# Nanobody variants against a thioredoxin domain-containing protein from Oceanospirillales

Target: MKKMMAAAALLLAMPLTVFGYSFSEGKNYTQLPETFQKSEKPTLTEVYSVYCDHCYKWEQKGMIQSIQNEMIKKKVDFEQAHIAFVANYGDKISKALLAAGKTGEKKAVKDTLFSALHEDKIGDWKSDDQFFATLAKAGLTREEFQKGVSSKDIQKKFKLWEAYEKAVTSTPSFVVNGKYVIKTESLESFEQFYALIDYLLVRP

Starting nanobody (numbered sequentially along the chain): EVQLQASGGGLVQAGGSLRLSCAASRSINHDTLTGWYRQAPGKQRELVASILSTDNTNYPDSVKGRFAISRDNAENTVYLQMNSLKPEDTAVYYCNTFDAKNRDFWGQGTQVTVSS

Predicted structure:
Amino acid sequence: MKKMMAAAALLLAMPLTVFGYSFSEGKNYTQLPETFQKSEKPTLTEVYSVYCDHCYKWEQKGMIQSIQNEMIKKKVDFEQAHIAFVANYGDKISKALLAAGKTGEKKAVKDTLFSALHEDKIGDWKSDDQFFATLAKAGLTREEFQKGVSSKDIQKKFKLWEAYEKAVTSTPSFVVNGKYVIKTESLESFEQFYALIDYLLVRP
Amino acid sequence: EVQLQASGGGLVQAGGSLRLSCAASRSINHDTLTGWYRQAPGKQRELVASILSTDNTNYPDSVKGRFAISRDNAENTVYLQMNSLKPEDTAVYYCNTFDAKNRDFWGQGTQVTVSS
């Protein structure tokens, strides 16, 4: 048992080449602060904002859906964590997305908010009534929003998303197992992106 | 740099089929997300299909089950098979490659017109 664990630890500690790529900390990825808990299951998290132009572009190209489909094939949970920035409705948007996750409206709410901010240019809602009218177009009622935000599990997730906001330096960011942050700017191709995910998934 | 040539558009009756081709000036099979987009007059351009180097495909609900994207790496060509066409599918269709450096390369459009 100890010899097998030592051999396994040695194998996990050795740099692994995936598809001919070599990855190193600082260059291709970094670690989140130790205050973050490592995920219990293989997980990829996109940290994004509906205010972010690059995030909108990745959504519009279908890249996020392609990532989700790839994670299904790998049996890796795919999550999206919204960060508010310093925007008037940023926190309410995060809470709306969490509430919509419980009602099954998350994609519709996300798409509607991206469209409102980047296509319709109405990101400065003049009142809560106007904001909730936008959510209603996506099928999320004010009542569902209020019920969601009073939920303890949503409050806990919202705090996690606030912690991501403080920990990442850019959006979109990709976090593997709640521990490793991919430096997307270091990538030469989407093949390399997926190879790095595979590399980080097995890293202790 | 990649140059893309989209072709295969035309006039077709509702319920019919068309196959669009997007020929690339160089290999696009390892580095890019390739997609088909459409734009009707006065509307925003929208994604209708995409394919990644791993043959992972994506479709919006409006075309899922009717449209199929595929590629031929030997010909550096991506295809869009459009079946069960509806008048609301009428648009200019564009192909695009998108790489990990956030760069876009667009082809010229090809008109698809679906008559009722």

The structures and binding effects described here may be plausible, but all are computed rather than measured.

## Variant 1

The change p.Asp104Tyr, in CDR3, is disfavored by the calculation. Neither the starting nanobody nor the variant settles into a reliable binding mode, so contacts cannot explain the difference. The starting sequence remains the reference, meaning the best design so far.

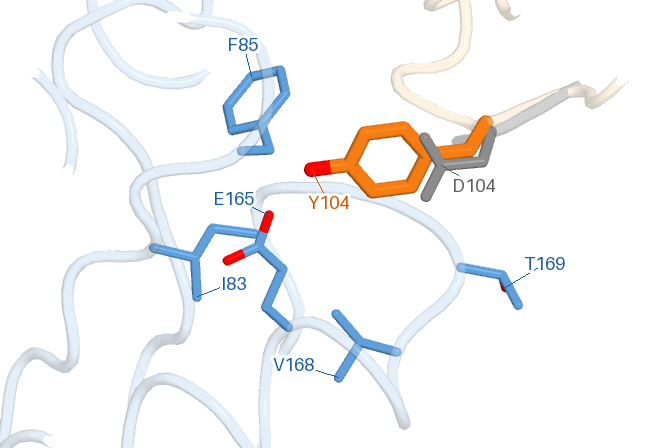
Binder p.Asp104Tyr near target Ile83, Phe85 and Glu165, with the old binder laid onto the new pose; the old side chain is gray, the new one orange and target residues blue. Only one of the repeated predictions is pictured each time, with dashes for its possible hydrogen bonds; the discussion ignores those that don't recur across predictions.

## Variant 2

In CDR1, p.His30Arg is predicted to improve binding greatly. The nanobody now has a credible placement, with Arg30 grazing target Phe190 and Glu191. A long, positive side chain may suit the nearby glutamate, although such light contact hardly accounts for so large a gain. This variant becomes the reference.

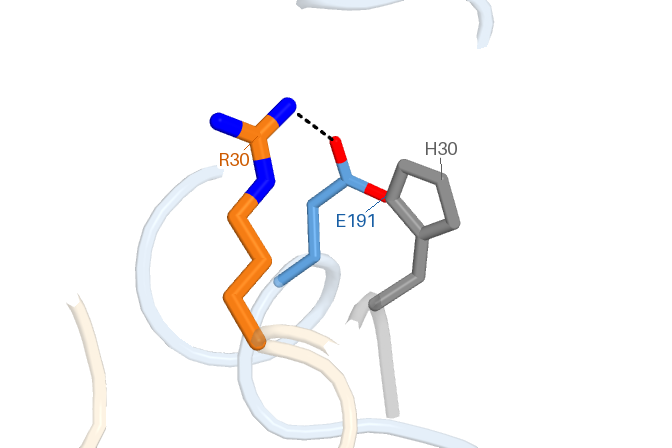
Binder p.His30Arg beside target Glu191.

## Variant 3

The CDR3 change p.Asp99Ser is predicted to be damaging. Both side chains merely brush target Phe190, but elsewhere Phe98 loses target Met63 and Asn102 loses its backbone hydrogen bond to target Lys57. The aspartate may help shape the loop, and it stays.

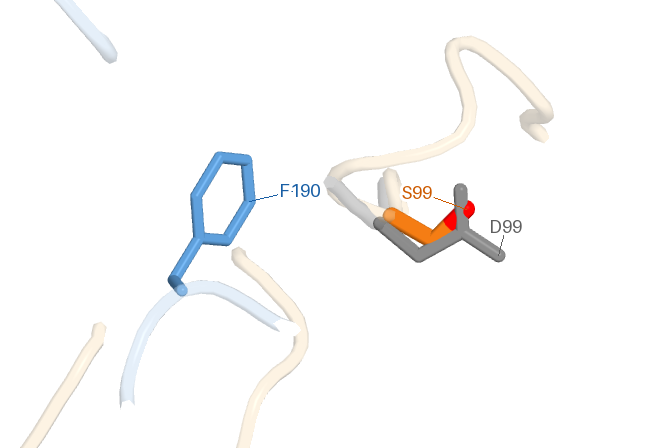
Binder p.Asp99Ser beside target Phe190.

## Variant 4

The change p.Thr54Arg, in CDR2, is predicted to be tolerated. Neither residue makes lasting contact with the target in this pose, which probably explains why added length and charge matter so little. The reference keeps Thr54.

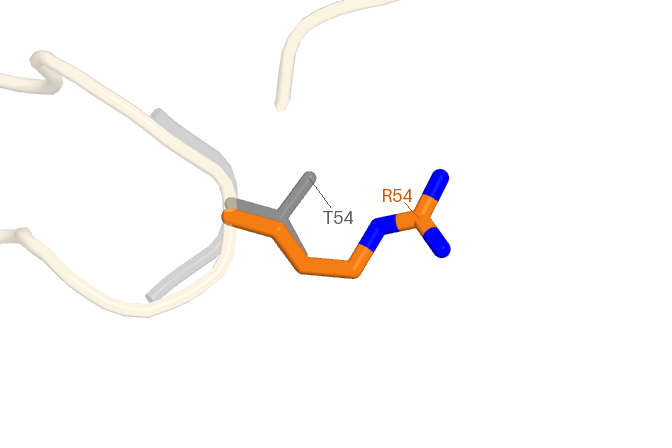
Binder p.Thr54Arg, with no target residue close enough to draw.

## Variant 5

In CDR3, p.Phe98Ile is predicted to impair binding severely. The reference's phenyl ring nestles among target Lys57, Trp58, Lys61, Met63 and Phe190, whereas with isoleucine the complex has no dependable arrangement. A shorter, branched side chain apparently cannot replace the broad ring, despite being hydrophobic. Phe98 stays.

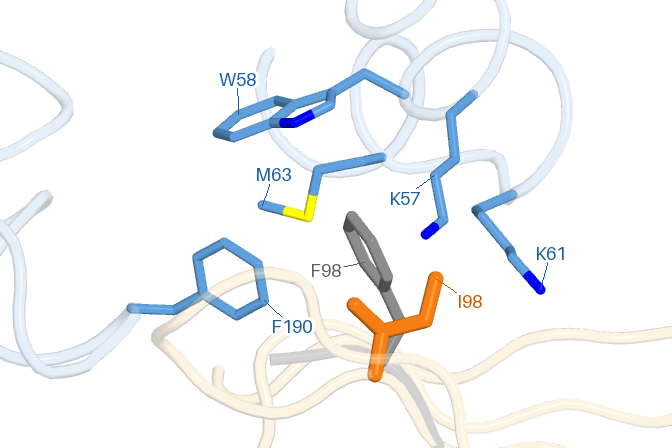
Binder p.Phe98Ile laid onto the earlier pose, among target Lys57, Trp58, Lys61, Met63 and Phe190.

## Variant 6

The calculation strongly disfavors p.Phe98His. Again the model cannot place the nanobody reliably. Histidine retains a flat ring, but a smaller and more polar one, probably a poor partner for target Trp58, Met63 and Phe190. The change is dropped.

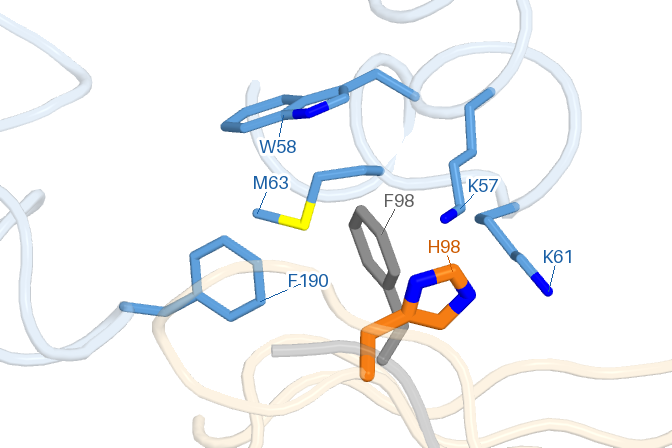
Binder p.Phe98His laid onto the earlier pose, near target Trp58, Met63 and Phe190.

## Variant 7

The CDR2 change p.Asn58Gln is predicted to impair binding. Asn58 rests against target Gln65 and hydrogen-bonds to target Asn69. Glutamine keeps the Gln65 contact, but leans on target Ser66 and bonds there instead. The extra methylene seems to put the amide in a less useful place, and Asn58 is retained.

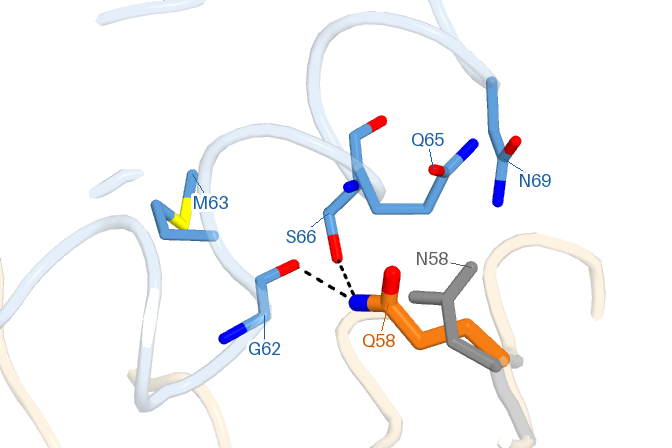
Binder p.Asn58Gln near target Gln65, Ser66 and Asn69.

## Variant 8

In CDR1, p.Thr32Trp is disfavored by the calculation. Threonine only skims target Phe190, while tryptophan lies against target Trp58, Met63, Ser189 and Phe190, and the nanobody shifts.

New hydrogen bonds link Tyr37 to target Lys61 and Ser53 to target Phe190 and Glu191, and Asp31 escapes the like charge of Glu191. However, Asp31 also leaves target Ser189, and Leu52 leaves target Tyr194. The displacement may cost more than the bulky ring gains. Thr32 stays.

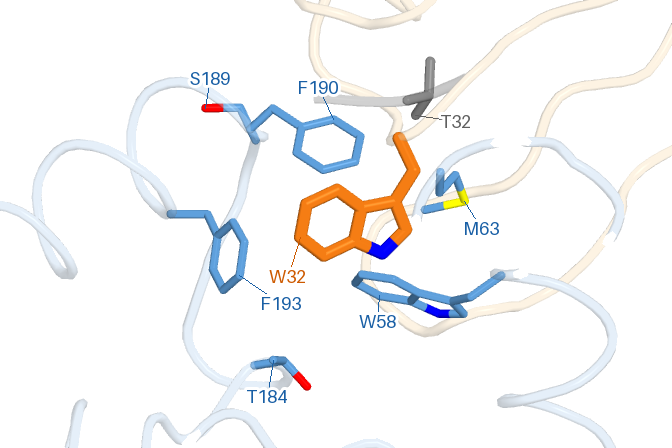
Binder p.Thr32Trp near target Trp58, Met63, Ser189 and Phe190, with the old binder laid onto the new pose.

## Variant 9

The CDR3 change p.Asn102Gln is predicted to be tolerated. Both amides hydrogen-bond to target His54 and Trp58. Glutamine gives up the backbone hydrogen bond to target Lys57 but lies more closely against Trp58, apparently an even exchange. The reference is unchanged.

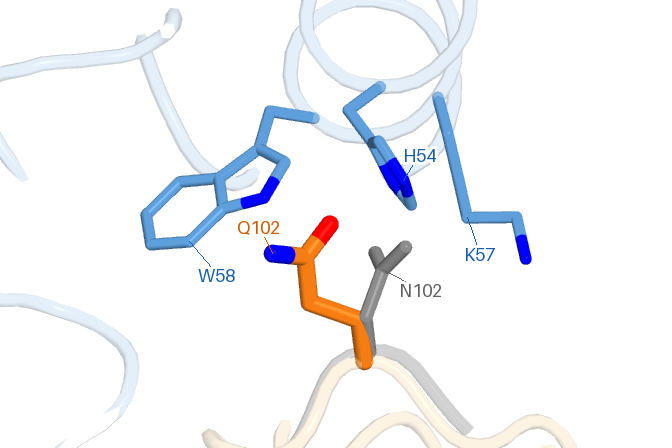
Binder p.Asn102Gln near target His54, Lys57 and Trp58.

## Variant 10

In CDR2, p.Leu52Asp is predicted to be advantageous. Leucine lies against target Phe190 and Tyr194; aspartate sits by target Ser66 and Tyr194 and hydrogen-bonds to the tyrosine.

CDR1 also settles differently. Arg30 presses against target Glu191, Leu33 reaches target Phe190, and Asp31 forms a backbone-to-backbone hydrogen bond with Phe190 while moving clear of Glu191's charge. These gains seem to outweigh losing Asp31's contact with target Ser189 and Asn56's bond to the Ser66 backbone. The variant becomes the reference.

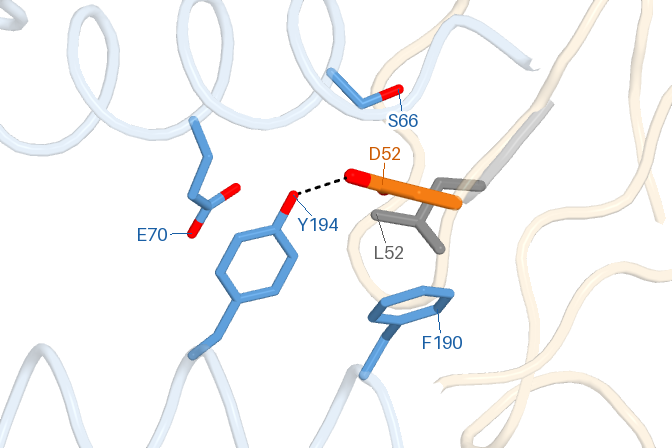
Binder p.Leu52Asp near target Ser66, Glu70, Phe190 and Tyr194.

## Variant 11

The change p.Phe98Asp is predicted to be highly damaging. The ring's contacts with target Lys57, Trp58, Lys61 and Phe190 give way to an unresolved binding mode. Although the lysines might seem to invite a negative charge, they probably serve here as nonpolar walls, through their hydrocarbon stems. Phe98 is kept.

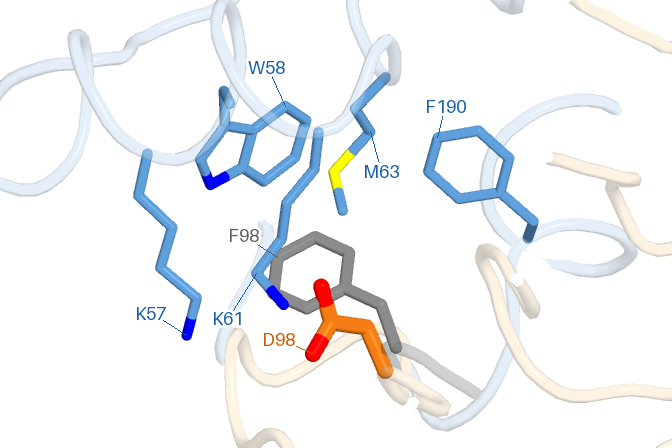
Binder p.Phe98Asp near target Lys57, Trp58, Lys61 and Phe190.

## Variant 12

The calculation disfavors p.Asn102Thr. Threonine still touches target His54 and hydrogen-bonds to target Trp58, but ordinary contact replaces the backbone bond to target Lys57. Glutamine lost that bond without penalty, so the short, branched hydroxyl side chain may simply fit less well than an amide. Asn102 stays.

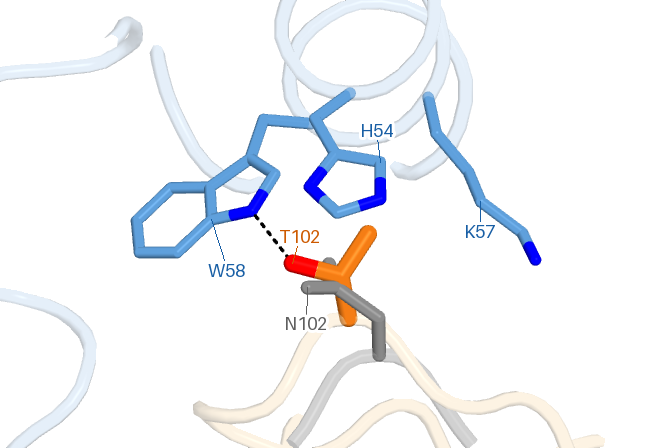
Binder p.Asn102Thr near target His54, Lys57 and Trp58.

## Variant 13

The change p.Phe98Met is predicted to impair binding markedly. Methionine touches target Lys57, Lys61 and Met63 but misses the rings of target Trp58 and Phe190. Thr32 moves against Met63 and Phe190, while Arg30 and Asp31 lose their backbone bonds to target Glu191 and Phe190. The phenyl ring may therefore help position CDR1 as well, and it is retained.

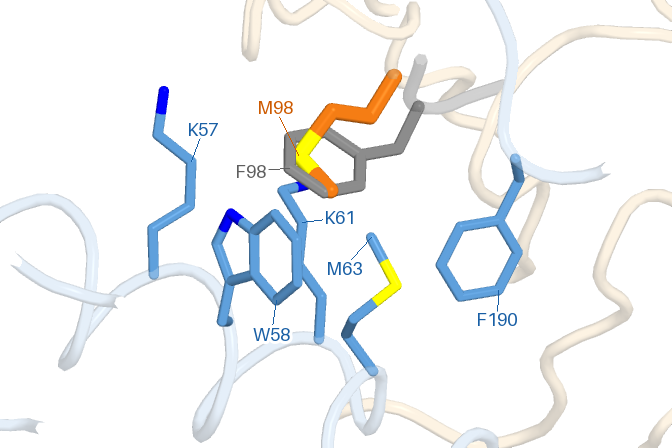
Binder p.Phe98Met near target Lys57, Trp58, Lys61, Met63 and Phe190.

## Variant 14

Removing a side chain with p.Asn102Gly is predicted to be damaging. The backbone bond to target Lys57 survives, but the contact with target His54 and the hydrogen bond to target Trp58 disappear. Ser53 also leaves target Glu191, and Ala100 leaves target Leu187. The backbone bond alone seems insufficient, and the change is set aside.

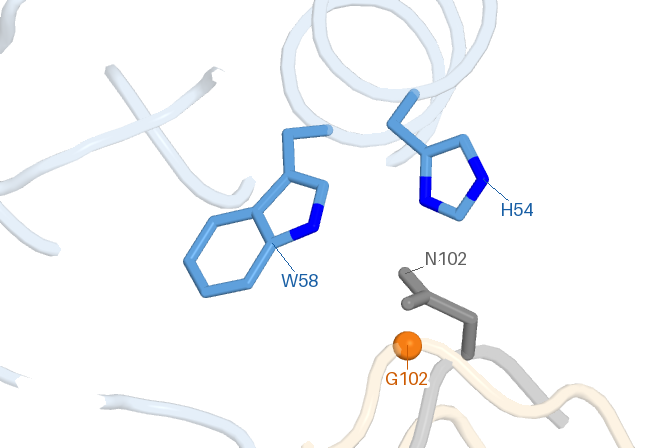
Binder p.Asn102Gly near target His54 and Trp58.

## Variant 15

The change p.Asn102Leu is strongly disfavored by the calculation. Leucine resembles asparagine in size, but its side chain cannot hydrogen-bond, and it only grazes target Lys57 and Met63. CDR1 loses its backbone bonds to target Phe190 and Glu191. New contacts from Thr32, Tyr37 and Phe98 do not compensate, suggesting that polarity matters at position 102. The reference stands.

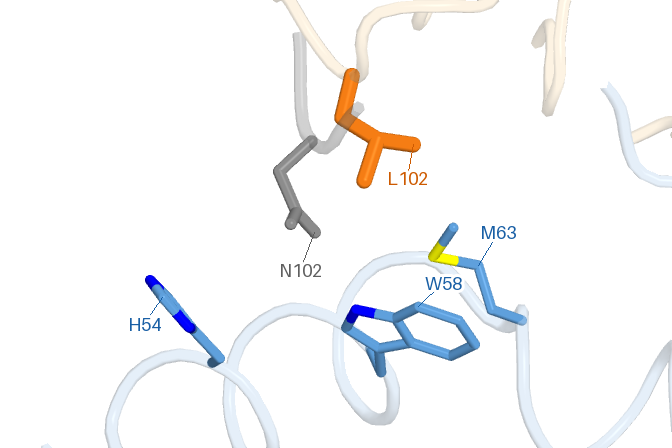
Binder p.Asn102Leu near target His54, Trp58 and Met63.

## Variant 16

In CDR2, p.Ser53Val is predicted to improve binding. Serine lies against target Glu191, whereas valine meets the rings of target Phe190 and Tyr194, and Asp31 regains target Ser189. A compact nonpolar side chain plausibly suits this aromatic patch, which Leu52 once covered. This variant becomes the reference.

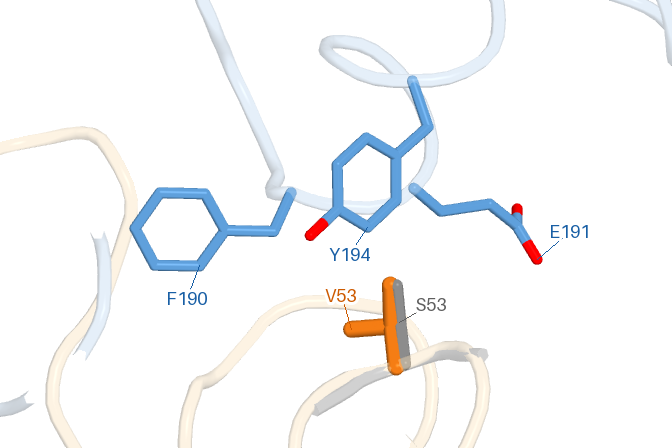
Binder p.Ser53Val near target Phe190, Glu191 and Tyr194.

## Variant 17

The CDR2 change p.Asn56Gly is predicted to be severely damaging. Asparagine lies along target Ser66, Asn69 and Glu70 and hydrogen-bonds to target Glu70 and Lys73; glycine keeps only faint contact with Lys73.

Asp52 moves away from Glu70's like charge and trades its bond to target Tyr194 for one to Ser66, while Thr54 loses its backbone bond to Lys73. The amide, both donor and acceptor, probably secures this loop against the target helix. Asn56 stays.

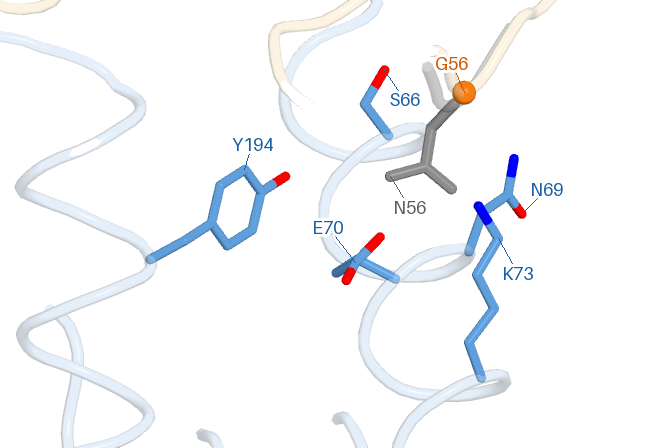
Binder p.Asn56Gly near target Ser66, Asn69, Glu70 and Lys73.

## The resulting design

The best design is variant 16, carrying p.His30Arg + p.Leu52Asp + p.Ser53Val. It is predicted to bind far better than the starting nanobody, with a confidently modelled interface.

Final sequence: EVQLQASGGGLVQAGGSLRLSCAASRSINRDTLTGWYRQAPGKQRELVASIDVTDNTNYPDSVKGRFAISRDNAENTVYLQMNSLKPEDTAVYYCNTFDAKNRDFWGQGTQVTVSS

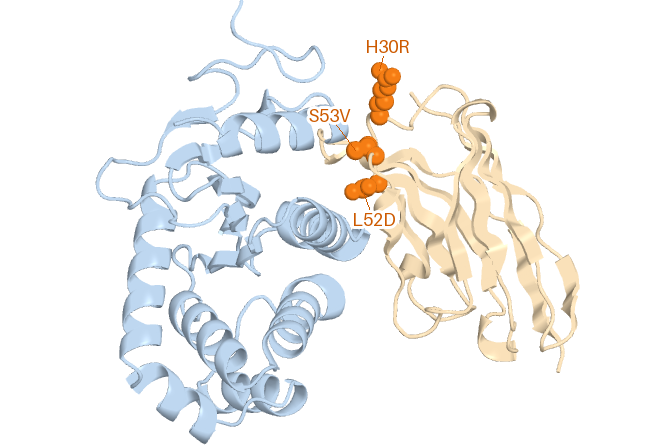
The whole final complex, with the target pale blue, the binder pale orange and side chains that differ from the start as orange spheres.

## What this target wants from a binder

The predictions favor phenylalanine at binder position 98, set among target Lys57, Trp58, Lys61 and Phe190. Nearby, position 102 does best with an amide, asparagine or glutamine, facing target His54 and Trp58. In the final model, Asp104 forms salt bridges with target Lys57 and Lys61, and Lys101 forms one with target Glu188.

In CDR1, arginine is favored at position 30, where it ends up in a salt bridge with target Glu191. Backbone bonds from positions 30 and 31 hold target Glu191 and Phe190.

In CDR2, the calculations prefer aspartate at 52, bonded to target Tyr194 despite the nearby Glu70, and small, nonpolar valine at 53 against target Phe190 and Tyr194. Asparagines at 56 and 58 supply hydrogen bonds along the target surface from Ser66 to Lys73.

The predictions argue against aliphatic, polar or charged replacements for Phe98, losing the amide at 56 or 102, lengthening Asn58, placing tryptophan at 32, and swapping Asp99 for serine. Extra contacts are not enough when they come at the expense of the loops' existing fit.